The starting design was a nanobody set against a plasmid stabilization protein from Burkholderiaceae. Residues are numbered sequentially along each chain.

Target: MIVRLSDLAIAELEAIADYIARDNPRRVMTFVREIRDKCVSLAEMPFAFPLVPRFERHGVRHRVYGNYQIFYRIVGDPPTQIDVLHVLHGARDYAAVLF

Starting design: QVQLVESGGGVVQTGDSLMLSCTVSGHTSSIKASGWFRQTPRKQREFVAAISSGGDFIIYGNSVKGRFTVSRDNAKNMVYLRMNSLKPEDTAVYFCAVSVKDILLFPKPEFVDYWGQGTQVTVSS

Modelled complex:
Amino acid sequence: MIVRLSDLAIAELEAIADYIARDNPRRVMTFVREIRDKCVSLAEMPFAFPLVPRFERHGVRHRVYGNYQIFYRIVGDPPTQIDVLHVLHGARDYAAVLF
Amino acid sequence: QVQLVESGGGVVQTGDSLMLSCTVSGHTSSIKASGWFRQTPRKQREFVAAISSGGDFIIYGNSVKGRFTVSRDNAKNMVYLRMNSLKPEDTAVYFCAVSVKDILLFPKPEFVDYWGQGTQVTVSS
Repeated sequence: MIVRLSDLAIAELEAIADYIARDNPRRVMTFVREIRDKCVSLAEMPFAFPLVPRFERHGVRHRVYGNYQIFYRIVGDPPTQIDVLHVLHGARDYAAVLF
Repeated sequence: QVQLVESGGGVVQTGDSLMLSCTVSGHTSSIKASGWFRQTPRKQREFVAAISSGGDFIIYGNSVKGRFTVSRDNAKNMVYLRMNSLKPEDTAVYFCAVSVKDILLFPKPEFVDYWGQGTQVTVSS
């Protein structure tokens, strides 16, 4: 099973990493490793995390990790791919981004 | 001590497909990410696509989403870029690249550890 990040998720991660780097450049390296691990592990447990309220029919799920949320969709039946749609800071209004 | 050799570049028409290949040799055991960048004259290298060494994690640049596919063959130590629905704006020198760092850092050229020599792709209108 393959995990794929959207172009939006990549841009969001780059922005987060740039923010972290302003005060703690070494933290960037551990941050990206942690997020990659959480994304890759979705392939082992694709249904373990809840559907986003009001997006259930779109199949969008979210995983909370620290102050961040990883939004993803399962592709295929049986699953063959995980699409990571967004990685957002928990304080952001994700409804505005997802709609 | 990693050597990268690209092949498959050339001149094609708008709408055509093309596949680039990259042979990766030398001390490859520490490589965590492989992929492709491209560069037009007077511009910085633009991230195109990357794939993890395990083949289970893939990222694409914004300008090529849905049209390009990156893949690898670990038995042959090859990295591929299949380019479909080519446009004149895809004209560039394409570079194979590898990194010993996390694939999420790959889109930033400063985190690439080894570069190929590049292969020209020209898309006629």

The binder's CDR2 ran alongside the target's N-terminal strand, with Asp56 and Ile58 hydrogen-bonding through their backbones to target Val3 and Leu5. CDR3 lay against the target's helices, where binder Leu104 and Leu105 made hydrophobic contacts. Binder Asp102 and Lys108 formed salt bridges with target Arg36 and Asp18, respectively. All structures and binding effects here were computed, not measured, and may be mistaken.

Each step was compared with the parent, the best design up to that point. Substitutions always refer to the binder.

## Step 1: CDR2 and CDR3

G55T/D56Q/L105F ranked far worse than the parent. Gly55 had grazed target Ile2, Asp56 had bonded to the backbone of target Val3, and Leu105 had rested on target Met29 and Val32. The variant could not be placed reliably, and no single substitution could be blamed.

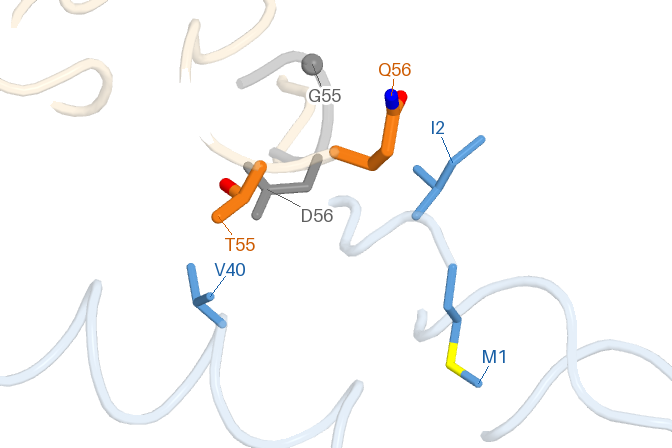
D56Q and G55T near target Met1, Ile2 and Val40, with old side chains gray, new ones orange and target residues blue. These views use one predicted model apiece and draw its polar contacts as dashes; the text goes by what most predictions agree on, which may be fewer bonds.

## Step 2: position 104

With L104Y, computed binding went down sharply. Leu104 had nestled among target Leu13, Val32, Ile35 and Arg36, and the tyrosine variant had no dependable pose. A large ring with a hydroxyl probably fitted this mostly hydrophobic site poorly.

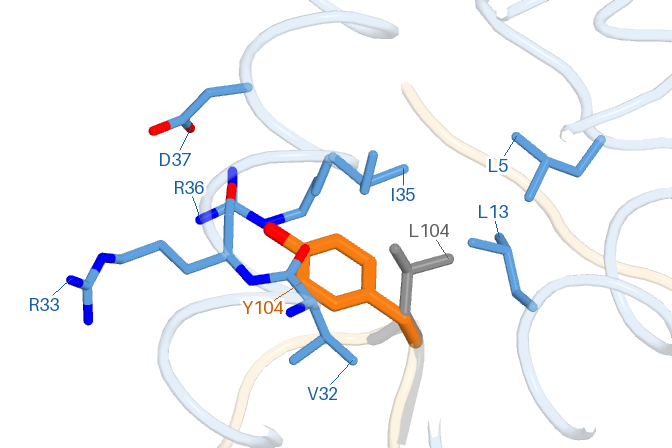
L104Y overlaid on the parent's pose, near target Leu13, Val32, Ile35 and Arg36.

## Step 3: position 56

D56Y ranked worse, and its placement was uncertain. Asp56 had bonded to target Val3 through the backbone, which tyrosine could also supply, so the contacts did not explain the loss.

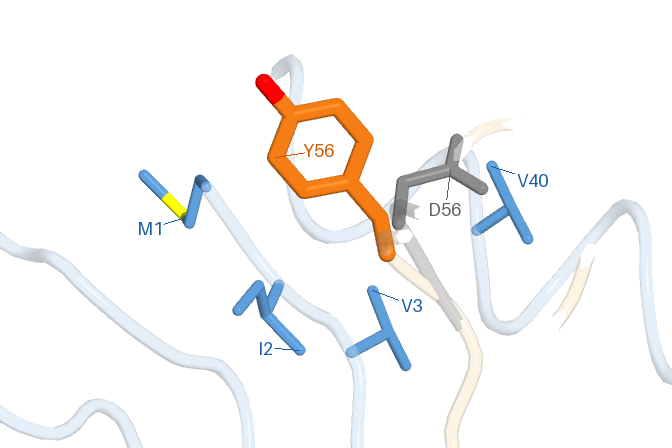
D56Y overlaid on the parent's pose, near target Ile2, Val3 and Val40.

## Step 4: position 104

L104R sent computed binding far down and left the binding mode unresolved. It replaced the leucine's hydrophobic contacts with a long, positively charged side chain beside target Arg36. Like tyrosine, arginine was presumably too large and polar for the site.

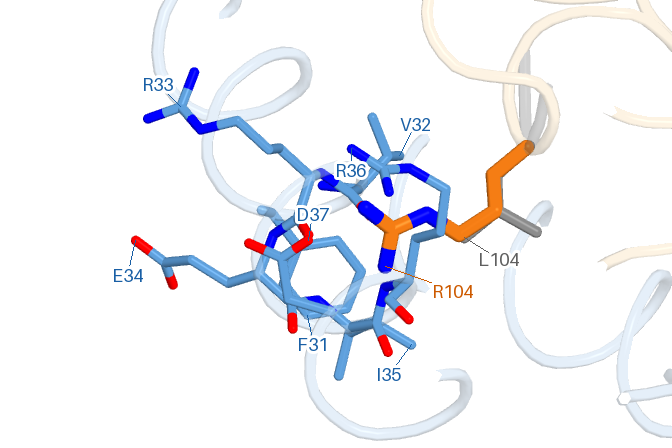
L104R overlaid on the parent's pose, near target Val32, Ile35 and Arg36.

## Step 5: CDR2 and CDR3

D56E/I58V/K108R ranked better and became the parent. The longer Glu56 kept the backbone bond to target Val3 and reached Val40. Val58, a residue well suited to strands, preserved the backbone pairing and touched target Arg4 as well as Ile2. Arg108 retained the salt bridge to target Asp18, while also lying against Glu14 and hydrogen-bonding to its backbone. Any of these could have contributed to the gain.

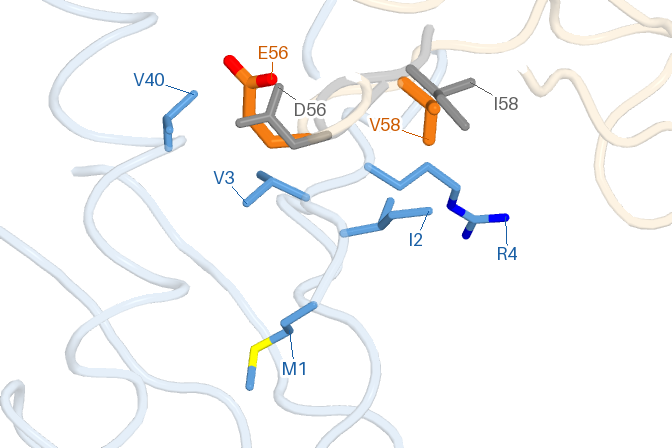
I58V and D56E with target Ile2, Val3, Arg4 and Val40.

## Step 6: position 108

Computed binding went down steeply with R108A. Alanine made no lasting contact with the target, giving up both the Asp18 salt bridge and the interactions with Glu14. This acidic patch appeared to need a long, positively charged partner.

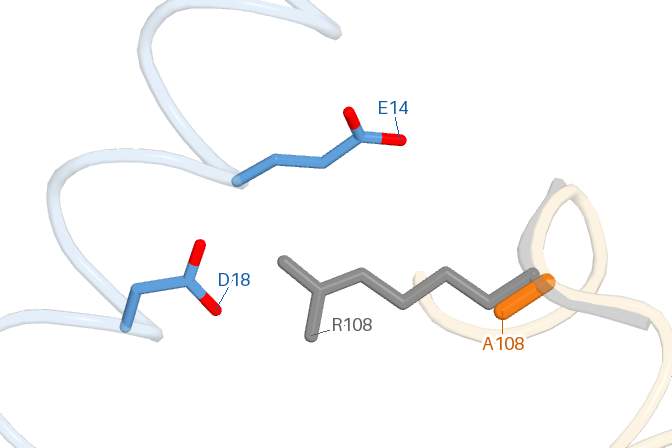
R108A with target Glu14 and Asp18.

## Step 7: CDR2 and CDR3

The combination F57D/P107N/R108H ranked far worse. In the parent, Phe57 had covered target Val3, Leu5, Arg36, Cys39 and Val40, Pro107 had touched target Ile10, and Arg108 had engaged the acidic patch. No trustworthy pose emerged, and the effects of the substitutions could not be separated.

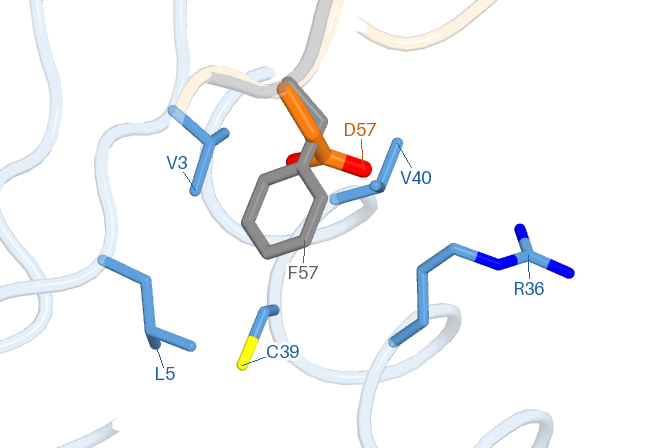
F57D overlaid on the parent's pose, near target Val3, Leu5, Arg36, Cys39 and Val40.

## Step 8: position 59

Computed binding went up with I59F, which was carried forward. The phenylalanine met the same target residues as the isoleucine, Leu5 and Ile10, and its broader ring may have covered them more fully. The gain came even though binder Glu56 no longer leaned on target Val40, nor binder Arg108 on target Glu14.

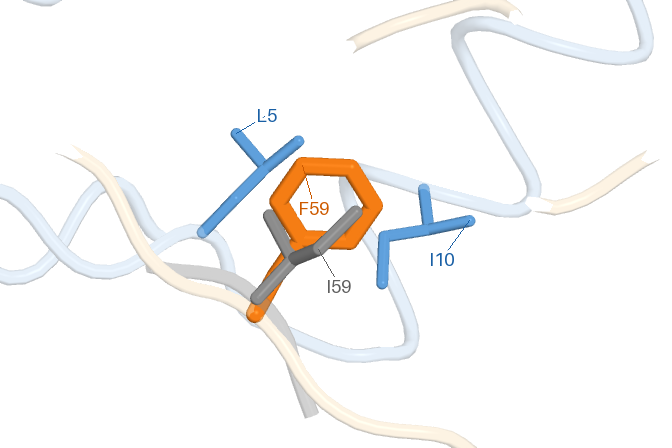
I59F with target Leu5 and Ile10.

## Step 9: position 57

On its own, F57D ranked far worse, with no reliable arrangement of the complex. Phe57 had occupied a largely nonpolar surface between the target's strand and helix. Burying a carboxylate there was probably costly, even with target Arg36 nearby.

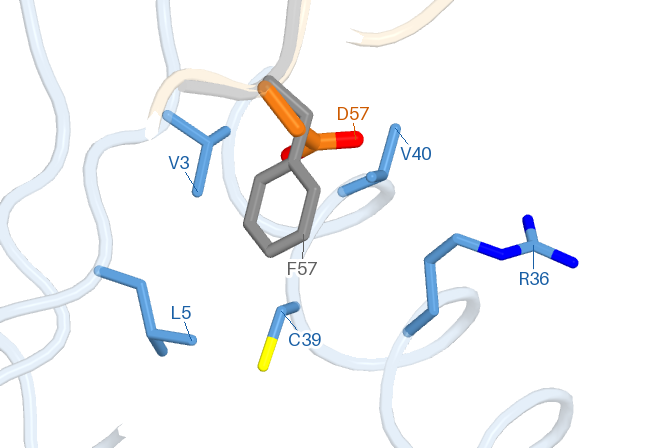
F57D overlaid on the parent's pose, near target Val3, Leu5, Arg36, Cys39 and Val40.

## Step 10: position 102

D102Y brought a large drop in computed binding. Asp102 had sat against target Val32 and paired its charge with Arg36. Tyrosine could not form that salt bridge, which may explain why the variant lacked a well-defined pose.

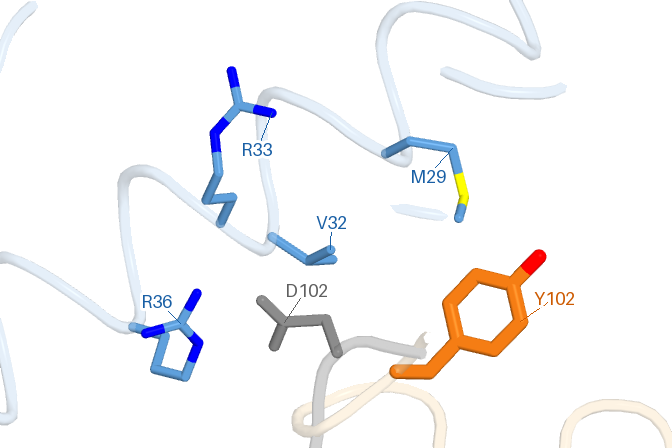
D102Y overlaid on the parent's pose, near target Met29, Val32, Arg33 and Arg36.

## Step 11: position 57

F57I ranked better and gave the next parent. Ile57 kept the contacts with target Arg36 and Val40 but lost those with Val3, Leu5 and Cys39, while binder Glu56 regained target Val40. A smaller footprint did not obviously explain the gain, though a compact, β-branched residue may have suited the strand pairing. Together with F57D, this suggested that hydrophobicity mattered here more than an aromatic ring.

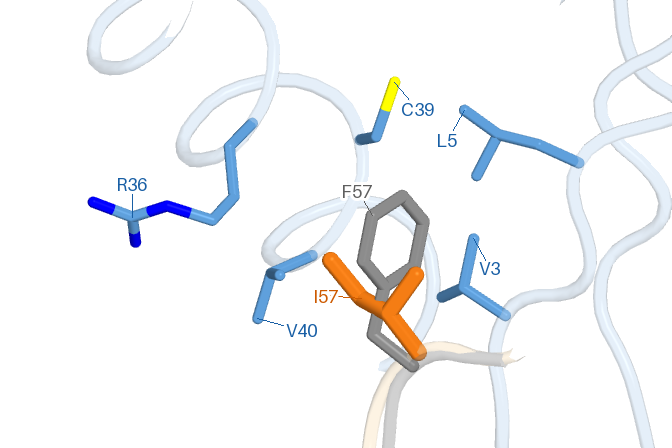
F57I with target Val3, Leu5, Arg36, Cys39 and Val40.

## Step 12: CDR3

For D102A/I103L/L105F, computed binding went far down and the binder's position was uncertain. The substitutions removed the charge that paired with target Arg36 and reshaped the residues touching Arg36 (binder Ile103) and Met29 and Val32 (binder Leu105). Loss of the salt bridge was a plausible cause, but was not isolated.

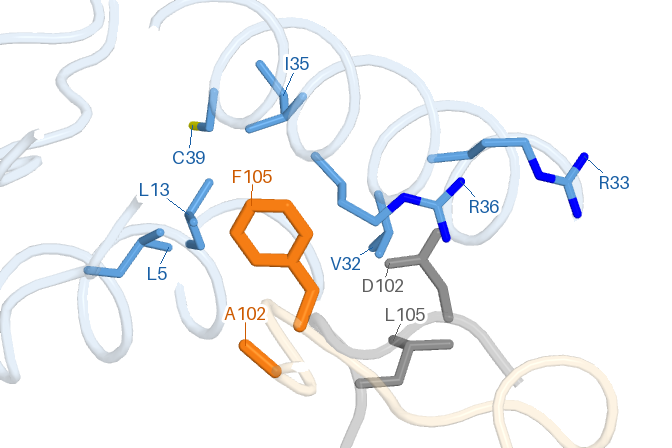
L105F and D102A with target Leu13, Val32, Ile35 and Arg36.

## Step 13: CDR3

D102Y/I103Q/P107H ranked far worse. Tyr102 lay on target Val28, Met29 and Val32, and Gln103 touched target Arg33 as well as Arg36. His107 met target Asp7 and Ile10 and made a backbone hydrogen bond to Glu14, while binder Phe106 gained target Glu14 and Val32.

However, the Arg36 salt bridge was gone, binder Leu104 lost target Leu13 and Ile35, and framework Asn62 lost target Asp7. The new contacts apparently could not make up for those given up.

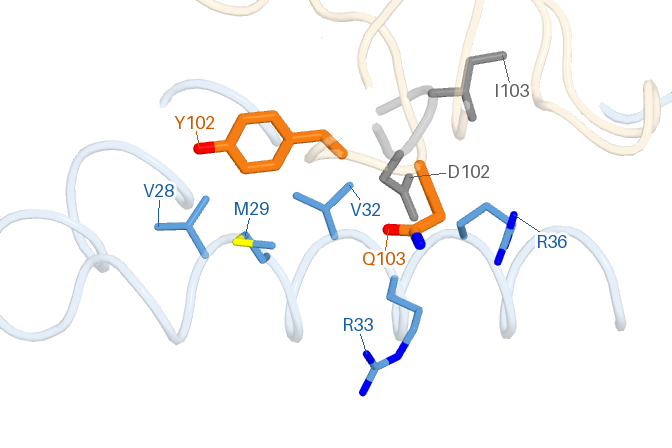
D102Y and I103Q with target Val28, Met29, Val32, Arg33 and Arg36.

## Step 14: position 107

With P107D, computed binding went down markedly and no convincing pose was found. Pro107 had only brushed target Ile10 and Glu14, so lost contact was an unlikely explanation. The proline may have held CDR3 in shape, and aspartate may also have been repelled by target Glu14.

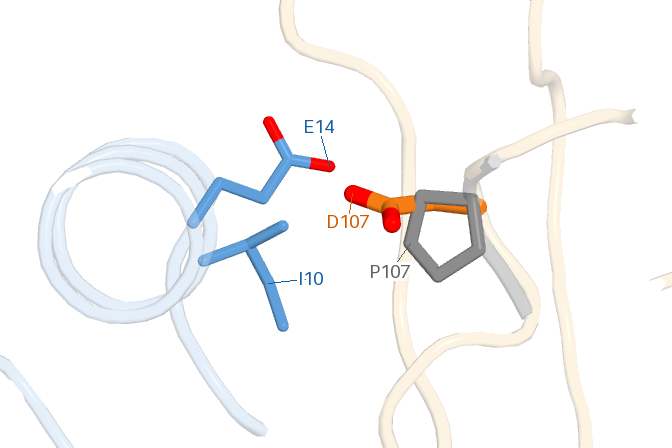
P107D overlaid on the parent's pose, near target Ile10 and Glu14.

## Step 15: position 102

D102I ranked far worse and could not be positioned with confidence. Isoleucine might have maintained the contact with target Val32, but not the salt bridge to Arg36. Every replacement tried for Asp102 was uncharged and fared badly, consistent with a need for that ion pair.

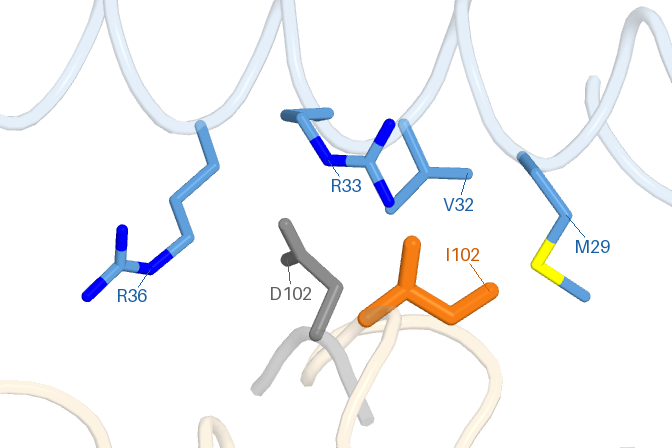
D102I with target Met29, Val32, Arg33 and Arg36.

## Step 16: position 104

Computed binding went down with L104I, though less than it had with tyrosine or arginine. Ile104 still touched target Leu13, Val32 and Arg36 but no longer reached Ile35, while binder Pro107 settled onto target Ile10. Because the two residues are isomers, the result suggested that this site was sensitive to shape as well as hydrophobicity.

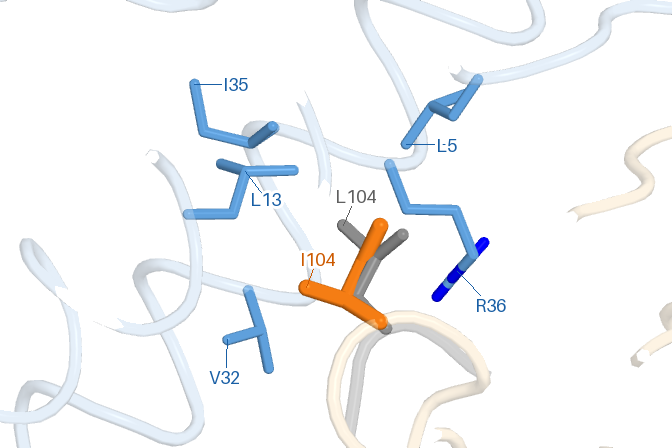
L104I with target Leu13, Val32, Ile35 and Arg36.

## The final design

The best design was the parent from step 11, carrying D56E/F57I/I58V/I59F/K108R. It ranked far better than the start, and its interface was predicted with confidence.

Final design: QVQLVESGGGVVQTGDSLMLSCTVSGHTSSIKASGWFRQTPRKQREFVAAISSGGEIVFYGNSVKGRFTVSRDNAKNMVYLRMNSLKPEDTAVYFCAVSVKDILLFPRPEFVDYWGQGTQVTVSS

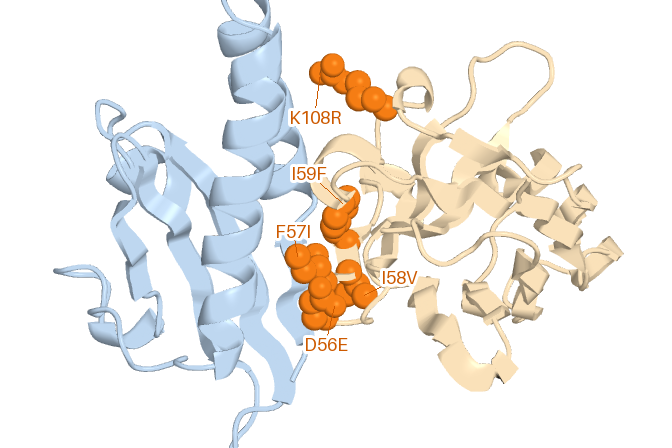
The final complex, with the target pale blue, the binder pale orange and side chains that differ from the start as orange spheres.

The predictions favored a CDR2 that paired its backbone with target Val3 and Leu5 through positions 56 and 58, here glutamate and valine, although these two were only tested within a combination. Beside that pairing they favored hydrophobic side chains: a compact isoleucine at 57 against target Arg36 and Val40, and a broader phenylalanine at 59 over target Leu5 and Ile10.

In CDR3, they favored leucine at 104 among target Leu13, Val32, Ile35 and Arg36, flanked by complementary charges: aspartate at 102 for target Arg36 and a long basic residue at 108 for target Asp18. Leu105 stayed on target Met29 and Val32, but was never varied alone. The predictions disfavored tyrosine at 56, aspartate at 57 or 107, bulky polar or β-branched residues at 104, and removal of either salt bridge.